User: What chemical problem does the site on the calcium-binding protein S100 beta pose for a nanobody?

Model: The site is largely helical, with greasy leucine, methionine and phenylalanine side chains lying among small polar and acidic ones. A binder must cover the greasy surface without stranding polar groups away from water. Every structure and change in binding here is computed, not measured.

User: The target is: MTDLETSMATIIAVFHKYAEREGDKHKLKKSELKDLINDELPNLLGHVKDQATLDGLMESLDADGDAECDFQEFMTFVTMVTICCHEF

The starting nanobody, numbered sequentially along its chain, is: QVQLVESGGGLVQAGGSLRLSCAASGATFRILRWTWFRQAPGKEREFVAAVDSSGGTTTYLPSVKGRFTISRDNAKNTVYLQMSSLKPEDTAVYYCGGLLLLAGLGLELIFYWGQGTQVTVSS

In silico complex, binder last:
Amino acid sequence: MTDLETSMATIIAVFHKYAEREGDKHKLKKSELKDLINDELPNLLGHVKDQATLDGLMESLDADGDAECDFQEFMTFVTMVTICCHEF
Amino acid sequence: QVQLVESGGGLVQAGGSLRLSCAASGATFRILRWTWFRQAPGKEREFVAAVDSSGGTTTYLPSVKGRFTISRDNAKNTVYLQMSSLKPEDTAVYYCGGLLLLAGLGLELIFYWGQGTQVTVSS
Repeated sequence: MTDLETSMATIIAVFHKYAEREGDKHKLKKSELKDLINDELPNLLGHVKDQATLDGLMESLDADGDAECDFQEFMTFVTMVTICCHEF
Repeated sequence: QVQLVESGGGLVQAGGSLRLSCAASGATFRILRWTWFRQAPGKEREFVAAVDSSGGTTTYLPSVKGRFTISRDNAKNTVYLQMSSLKPEDTAVYYCGGLLLLAGLGLELIFYWGQGTQVTVSS
């Protein structure tokens, strides 16, 4: 597999690693998203400790209002972070 | 540290237009995403529109798509919501939200809320 293909596979694997902990194995709860950010992105985003931030983040990504983050919404988040890092 | 200040709300007749603004000020930050929400009396807060700070990707609540336009001015750290063809069901308190990356003692991801601005659409 190429580097790009490996990177994409890793992103997918990370999503499922956290989504499959509890409940619906195809979606991230707020707690799973928090753990993903804090464990997988600490050098880019720091740590999310504030519940209000977690609530706001989830509400801003969750356009369909189901209070969970599906893979498409997760990729929106990854895209935002990646573009922010690229610009600097 | 960071403040979000909304303006532009008011009373308007059905079919009218309003432009909401929200400006961010304060410490050093980068904005990842602007979001507008609204909350009508007795209802839960709902997503209205979002724009990413880079790339220009926009997302809209289906019931406002084609009537509302979200836009931003990165130089002014400001987001706008142009509302047209307003209906009584658009009556709500409108809040801006900002997903920010702060640089301080270390990086911190924070979501800030504005105070809200009332939009009332009379029939």

Mutations are always in the nanobody. How does leucine 107 to asparagine, in CDR3, stack up against the start?

Model: Ahead of it in predicted binding, so it becomes the running best. Asn107 keeps leucine's contact with target Leu44 and adds a hydrogen bond to that residue's backbone. That bond, which a leucine side chain cannot make, probably explains the gain.

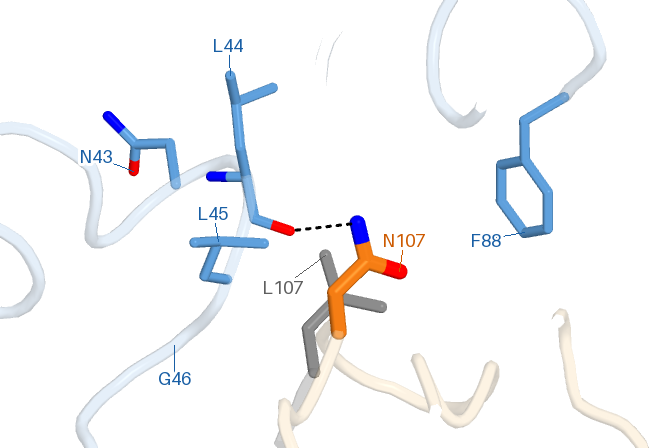
Leucine 107 to asparagine beside target Leu44 and Leu45, with the old side chain gray, the new one orange and the target blue. Dashes in these pictures mark polar contacts in a single prediction; the description keeps to bonds found in a majority of the models.

User: Do arginine 30 to isoleucine in CDR1 and serine 54 to leucine in CDR2 reduce affinity?

Model: No, predicted affinity stays about the same, and neither is kept. Ile30 still touches target Cys84 and Phe88 but gives up the salt bridge to Glu87. Leu54 reaches beyond target Ile83 to Cys84 and Phe88, so new greasy contact may offset the lost pairing.

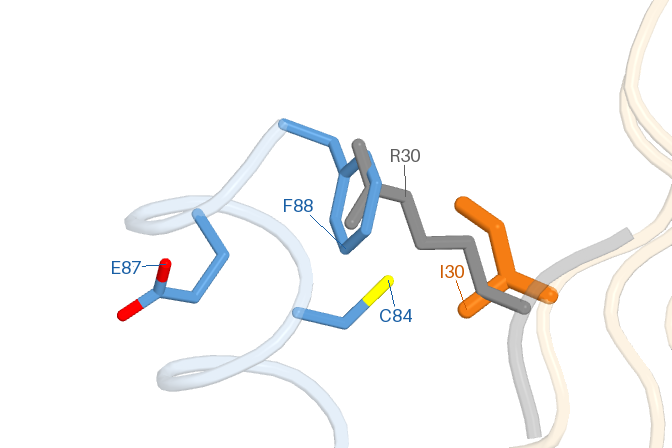
Arginine 30 to isoleucine near target Cys84, Glu87 and Phe88.

User: What is your verdict on asparagine 107 to isoleucine with phenylalanine 111 to serine, both in CDR3?

Model: A large predicted hindrance, leaving no reliable bound structure. Isoleucine cannot make the side-chain bond to target Leu44, and serine lacks the ring that lay across target Thr53, Gly56 and Ser60. Either loss could be responsible.

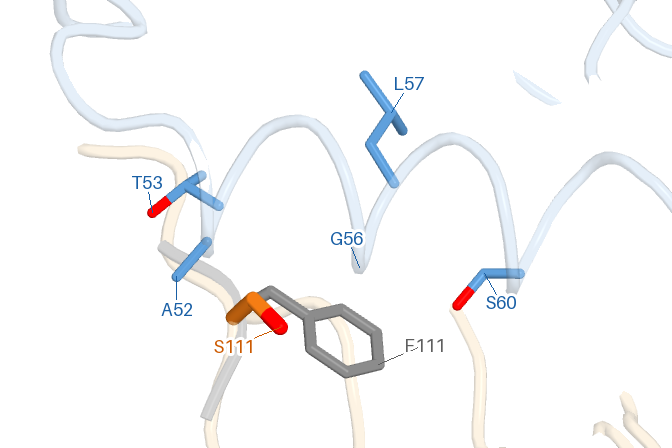
Phenylalanine 111 to serine near target Thr53, Gly56 and Ser60.

User: How do arginine 30 to lysine and arginine 33 to phenylalanine, in CDR1, compare with the running best?

Model: They are predicted to fall behind it. Lys30 stays positive yet loses the salt bridge to target Glu87. Phe33 gains target Leu61 and Thr76 but drops the hydrogen bond to Ser60's backbone, and binder Asn107 loses its bond too. The added packing apparently cannot repay these losses.

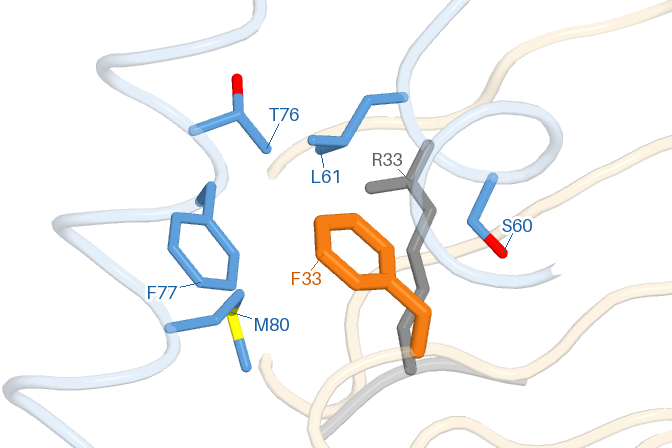
Arginine 33 to phenylalanine among target Ser60, Leu61, Thr76 and Met80.

User: Do threonine 59 to histidine, in CDR2, and asparagine 107 to arginine weaken binding?

Model: No, modelled binding is roughly unchanged, and the running best stays. Thr59 only grazed target Ala63, and histidine finds no lasting partner. Arg107 loses the bond to target Leu44 but still lies against it and reaches Phe88, which may compensate.

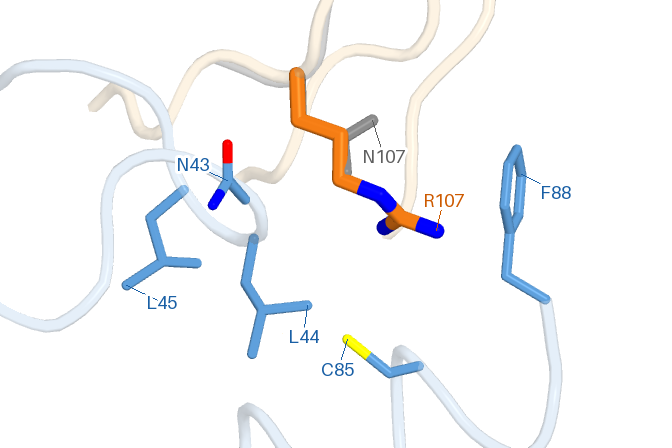
Asparagine 107 to arginine near target Leu44 and Phe88.

User: Do arginine 30 to isoleucine, leucine 100 to valine and isoleucine 110 to lysine help or hinder?

Model: Neither, really, by prediction, so they are set aside. In CDR3, Lys110 replaces a faint touch on target Thr53 with a salt bridge to Asp50, while position 100 has no persistent contact either way. Ile30 forfeits the bridge to target Glu87, so the two may cancel.

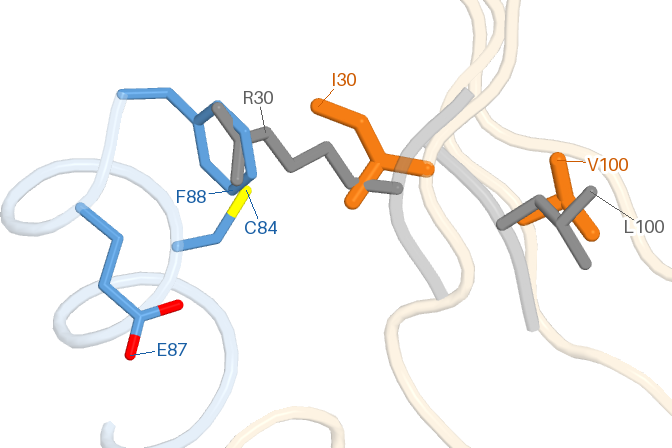
Arginine 30 to isoleucine and leucine 100 to valine, with target Cys84, Glu87 and Phe88.

User: Where do leucine 99 to glycine and leucine 101 to methionine, in CDR3, leave the design?

Model: Far behind the running best in the predictions, with no trustworthy binding arrangement. The leucines rested on target Leu57 and Leu45, respectively. Glycine removes a greasy side chain and may loosen the loop, though methionine could share the blame.

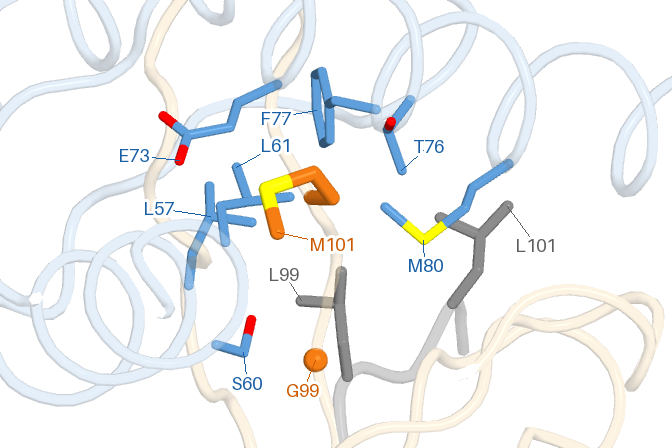
Leucine 99 to glycine and leucine 101 to methionine, overlaid on the earlier design's pose, with target Leu57, Phe77 and Met80.

User: Is affinity reduced by serine 54 to leucine, leucine 99 to isoleucine and isoleucine 110 to lysine?

Model: No, predicted affinity rises, and all three join the running best. Leu54 offers target Ile83 a greasier neighbor, Ile99 touches Ser60 as well as Leu57, and Lys110 pairs with Asp50. Binder Thr35 also gains a hydrogen bond to target Ser60. No single mutation can take the credit.

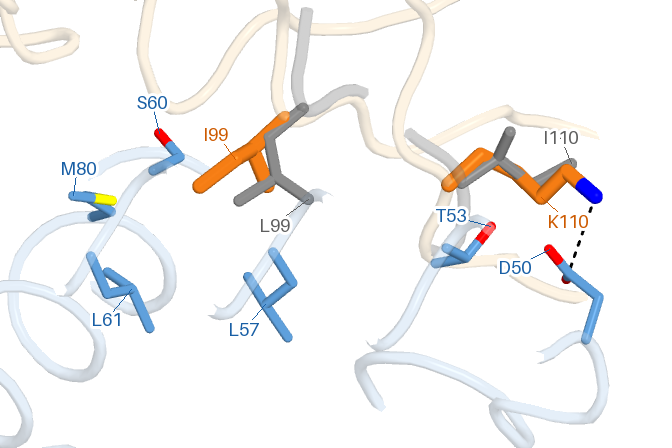
Leucine 99 to isoleucine and isoleucine 110 to lysine, with target Asp50, Leu57 and Ser60.

User: What is the verdict on leucine 54 to phenylalanine with phenylalanine 111 to asparagine?

Model: A severe hindrance in the modelling, with no dependable complex. Phe54 puts more bulk where leucine met target Ile83. Asn111 is small and polar, plausibly a poor replacement for a flat ring over target Gly56, where the helix has no side chain.

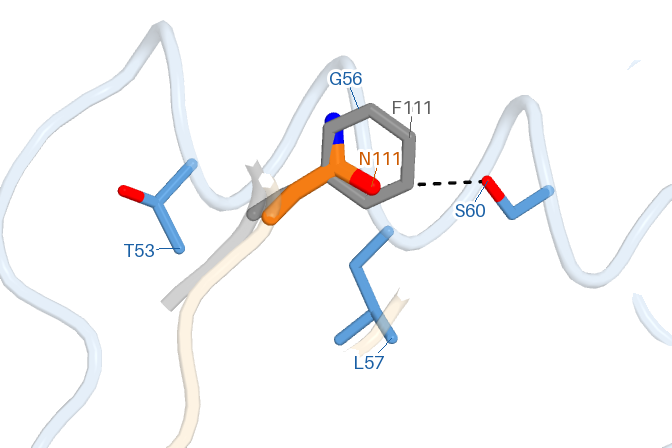
Phenylalanine 111 to asparagine beside target Thr53, Gly56 and Ser60.

User: How does leucine 32 to threonine, in CDR1, with leucine 54 to phenylalanine stack up?

Model: Behind the running best in computed binding. Thr32 retains target Met80 but loses Val81 and Cys84, while Phe54 touches only Ile83, as leucine did. Binder Ile99 also leaves target Leu57. Thinner hydrophobic coverage is a likely cause.

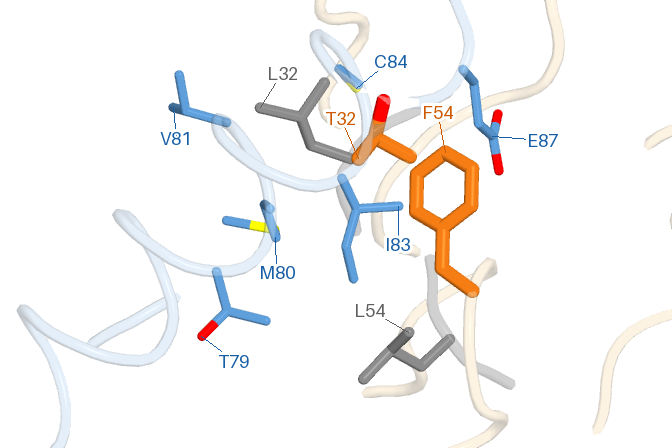
Leucine 32 to threonine and leucine 54 to phenylalanine, with target Met80, Val81, Ile83 and Cys84.

User: Do arginine 30 to isoleucine and leucine 100 to valine lower the running best's affinity?

Model: No, they are predicted to raise it, and both are carried forward. Ile30 again loses target Glu87 while keeping Cys84 and Phe88, and binder Leu54 now spreads onto those two. Val100 has no regular partner. Ile30 and Leu54 may form a shared greasy patch, but they brought no gain together earlier, so the surrounding mutations seem to matter.

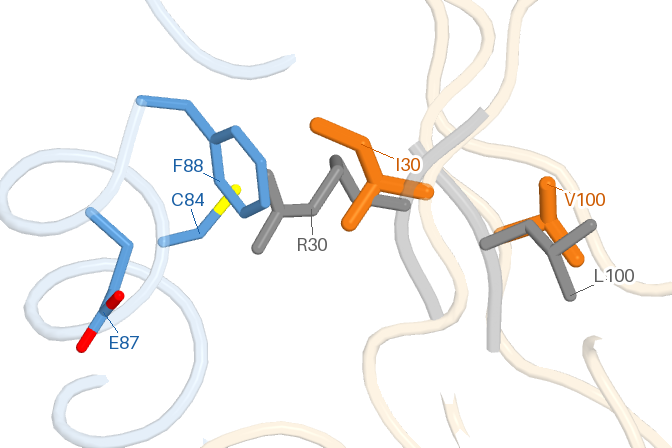
Arginine 30 to isoleucine and leucine 100 to valine, with target Cys84, Glu87 and Phe88.

User: Are valine 100 to leucine and lysine 110 to isoleucine a help or a hindrance?

Model: A major predicted hindrance. Ile110 merely brushes target Thr53, and the salt bridge to Asp50 disappears. That is the visible loss, although position 100 could act indirectly through loop shape.

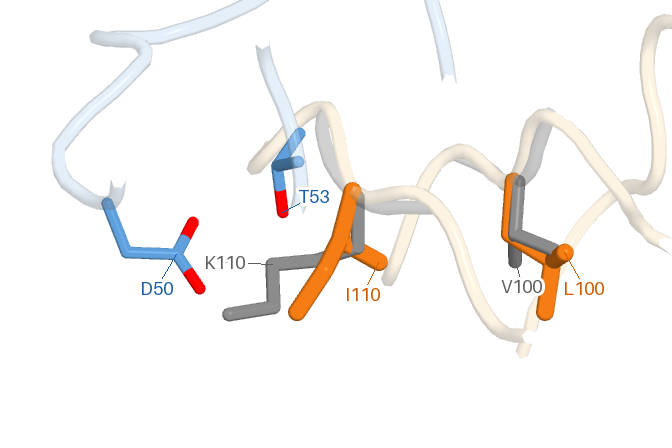
Lysine 110 to isoleucine and valine 100 to leucine, with target Asp50 and Thr53.

User: How do leucine 54 to isoleucine, asparagine 107 to isoleucine and phenylalanine 111 to valine compare?

Model: They trail the running best badly in the predictions, yielding no credible placement. They disturb the patch on target Ile83, Cys84 and Phe88, the bond to Leu44 and the ring over Gly56 at once. Hydrophobicity alone seems no substitute for shape and hydrogen bonding.

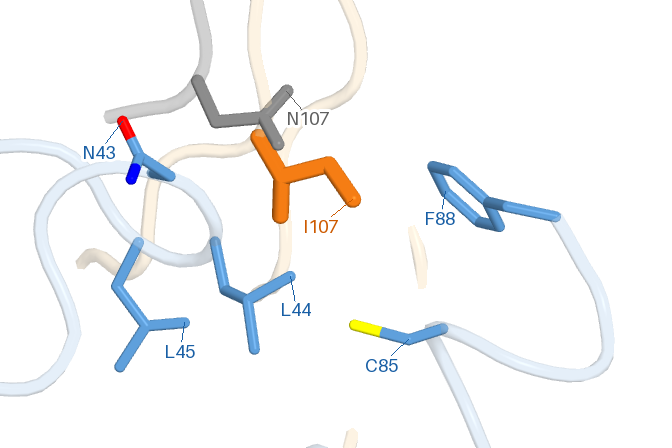
Asparagine 107 to isoleucine near target Leu44 and Leu45.

User: Does arginine 33 to threonine reduce affinity?

Model: Yes, predicted affinity drops sharply, and the binding position becomes uncertain. Arg33 lay against target Met80 while bonding to Ser60's backbone. Threonine is probably too short to do both.

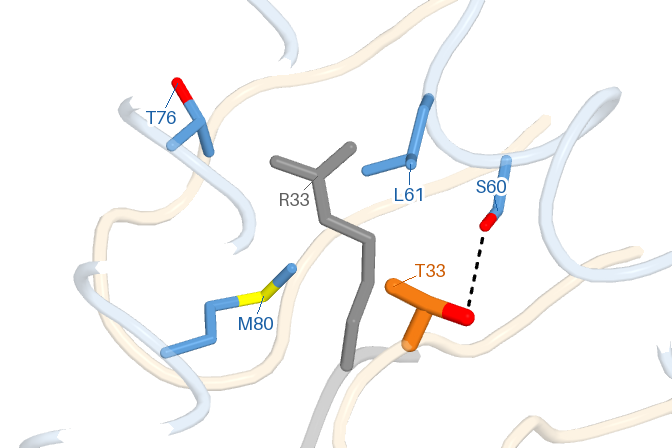
Arginine 33 to threonine near target Ser60 and Met80.

User: What is your verdict on isoleucine 30 to asparagine, arginine 33 to serine and phenylalanine 111 to tryptophan?

Model: A large computed hindrance, and the nanobody shifts on the target. Asn30 bonds to target Glu87 but loses Phe88, and Ser33 bonds to Ser60 but loses Met80. Trp111 keeps target Thr53 and Gly56, but it and binder Thr35 and Phe37 all leave Ser60. The new bonds apparently cannot replace that fit.

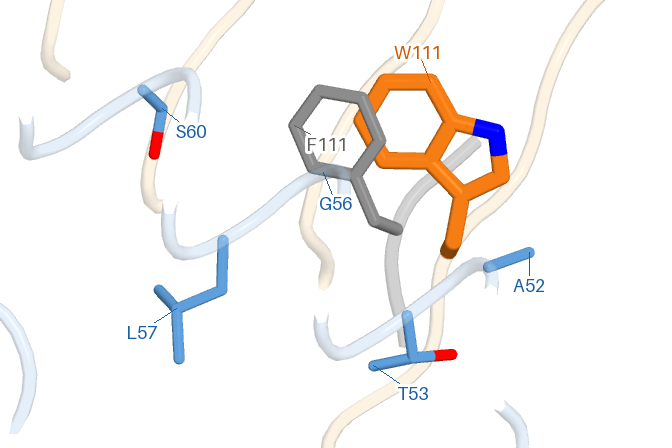
Phenylalanine 111 to tryptophan near target Thr53, Gly56 and Ser60.

User: How do aspartate 52 to serine, glutamate 108 to aspartate and lysine 110 to arginine stack up?

Model: Far behind the running best by prediction, without a convincing complex. Asp52 in CDR2 only skimmed target Thr76 and Met80, and Glu108 in CDR3 skimmed Leu45. Arginine keeps the charge that paired with target Asp50. The contacts do not explain so large a fall.

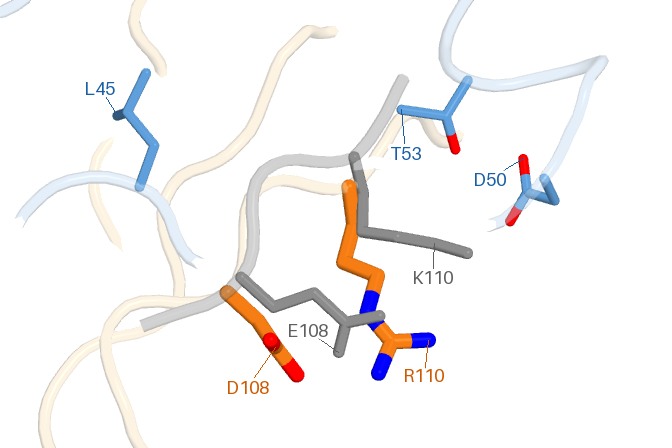
Lysine 110 to arginine and glutamate 108 to aspartate, with target Leu45, Asp50 and Thr53.

User: Does threonine 35 to isoleucine, in CDR1, weaken binding?

Model: Yes, modelled binding is much weaker, with no reliable pose. Thr35 nestled against target Ser60 and hydrogen-bonded to it. Isoleucine lacks the hydroxyl and is larger, so it may both remove the bond and crowd the helix.

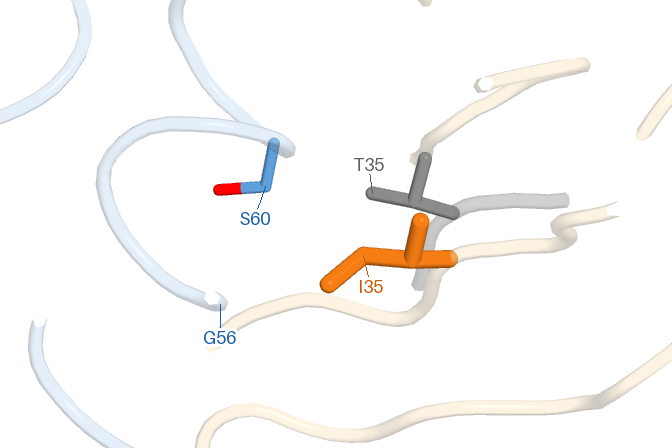
Threonine 35 to isoleucine beside target Gly56 and Ser60.

User: Which design is best overall?

Model: The one carrying Ile30, Leu54, Ile99, Val100, Asn107 and Lys110, which is predicted to bind far better than the start, with a confidently modelled interface.

Its sequence is: QVQLVESGGGLVQAGGSLRLSCAASGATFIILRWTWFRQAPGKEREFVAAVDSLGGTTTYLPSVKGRFTISRDNAKNTVYLQMSSLKPEDTAVYYCGGIVLLAGLGNELKFYWGQGTQVTVSS

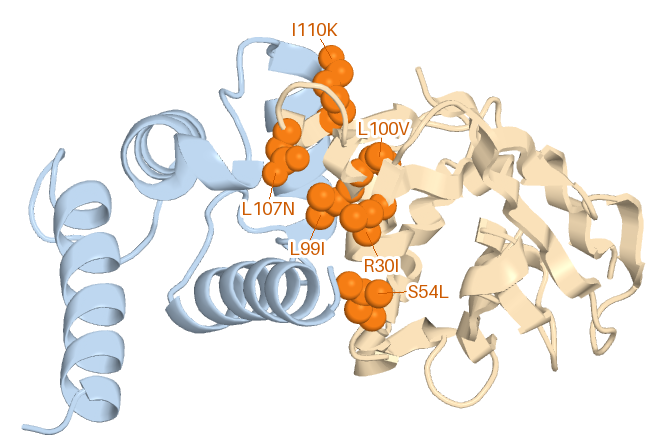
The final complex, with the target pale blue, the binder pale orange and side chains that differ from the start as orange spheres.

User: What does this target want from a binder?

Model: The predictions favor greasy coverage anchored by well-placed polar groups. Binder Ile30, Leu32 and Leu54 cover the target's Met80-to-Phe88 stretch, while Ile99, Leu101 and Leu109 meet target Leu57, Leu45 and Val48. Binder Phe111 lies over target Gly56.

Around target Ser60, they favor a long arginine at binder position 33 and a small hydroxyl-bearing threonine at 35, the two positions where lone mutations prove very costly. Binder Asn107 bonds to the backbone of target Leu44, and binder Lys110 and framework Arg45 pair with target Asp50 and Glu59, respectively.

They disfavor shortening residue 33 or putting isoleucine at 35. Replacing Phe111 or Lys110, or shrinking residues 32 or 99, also looks risky, though those changes always come with other mutations.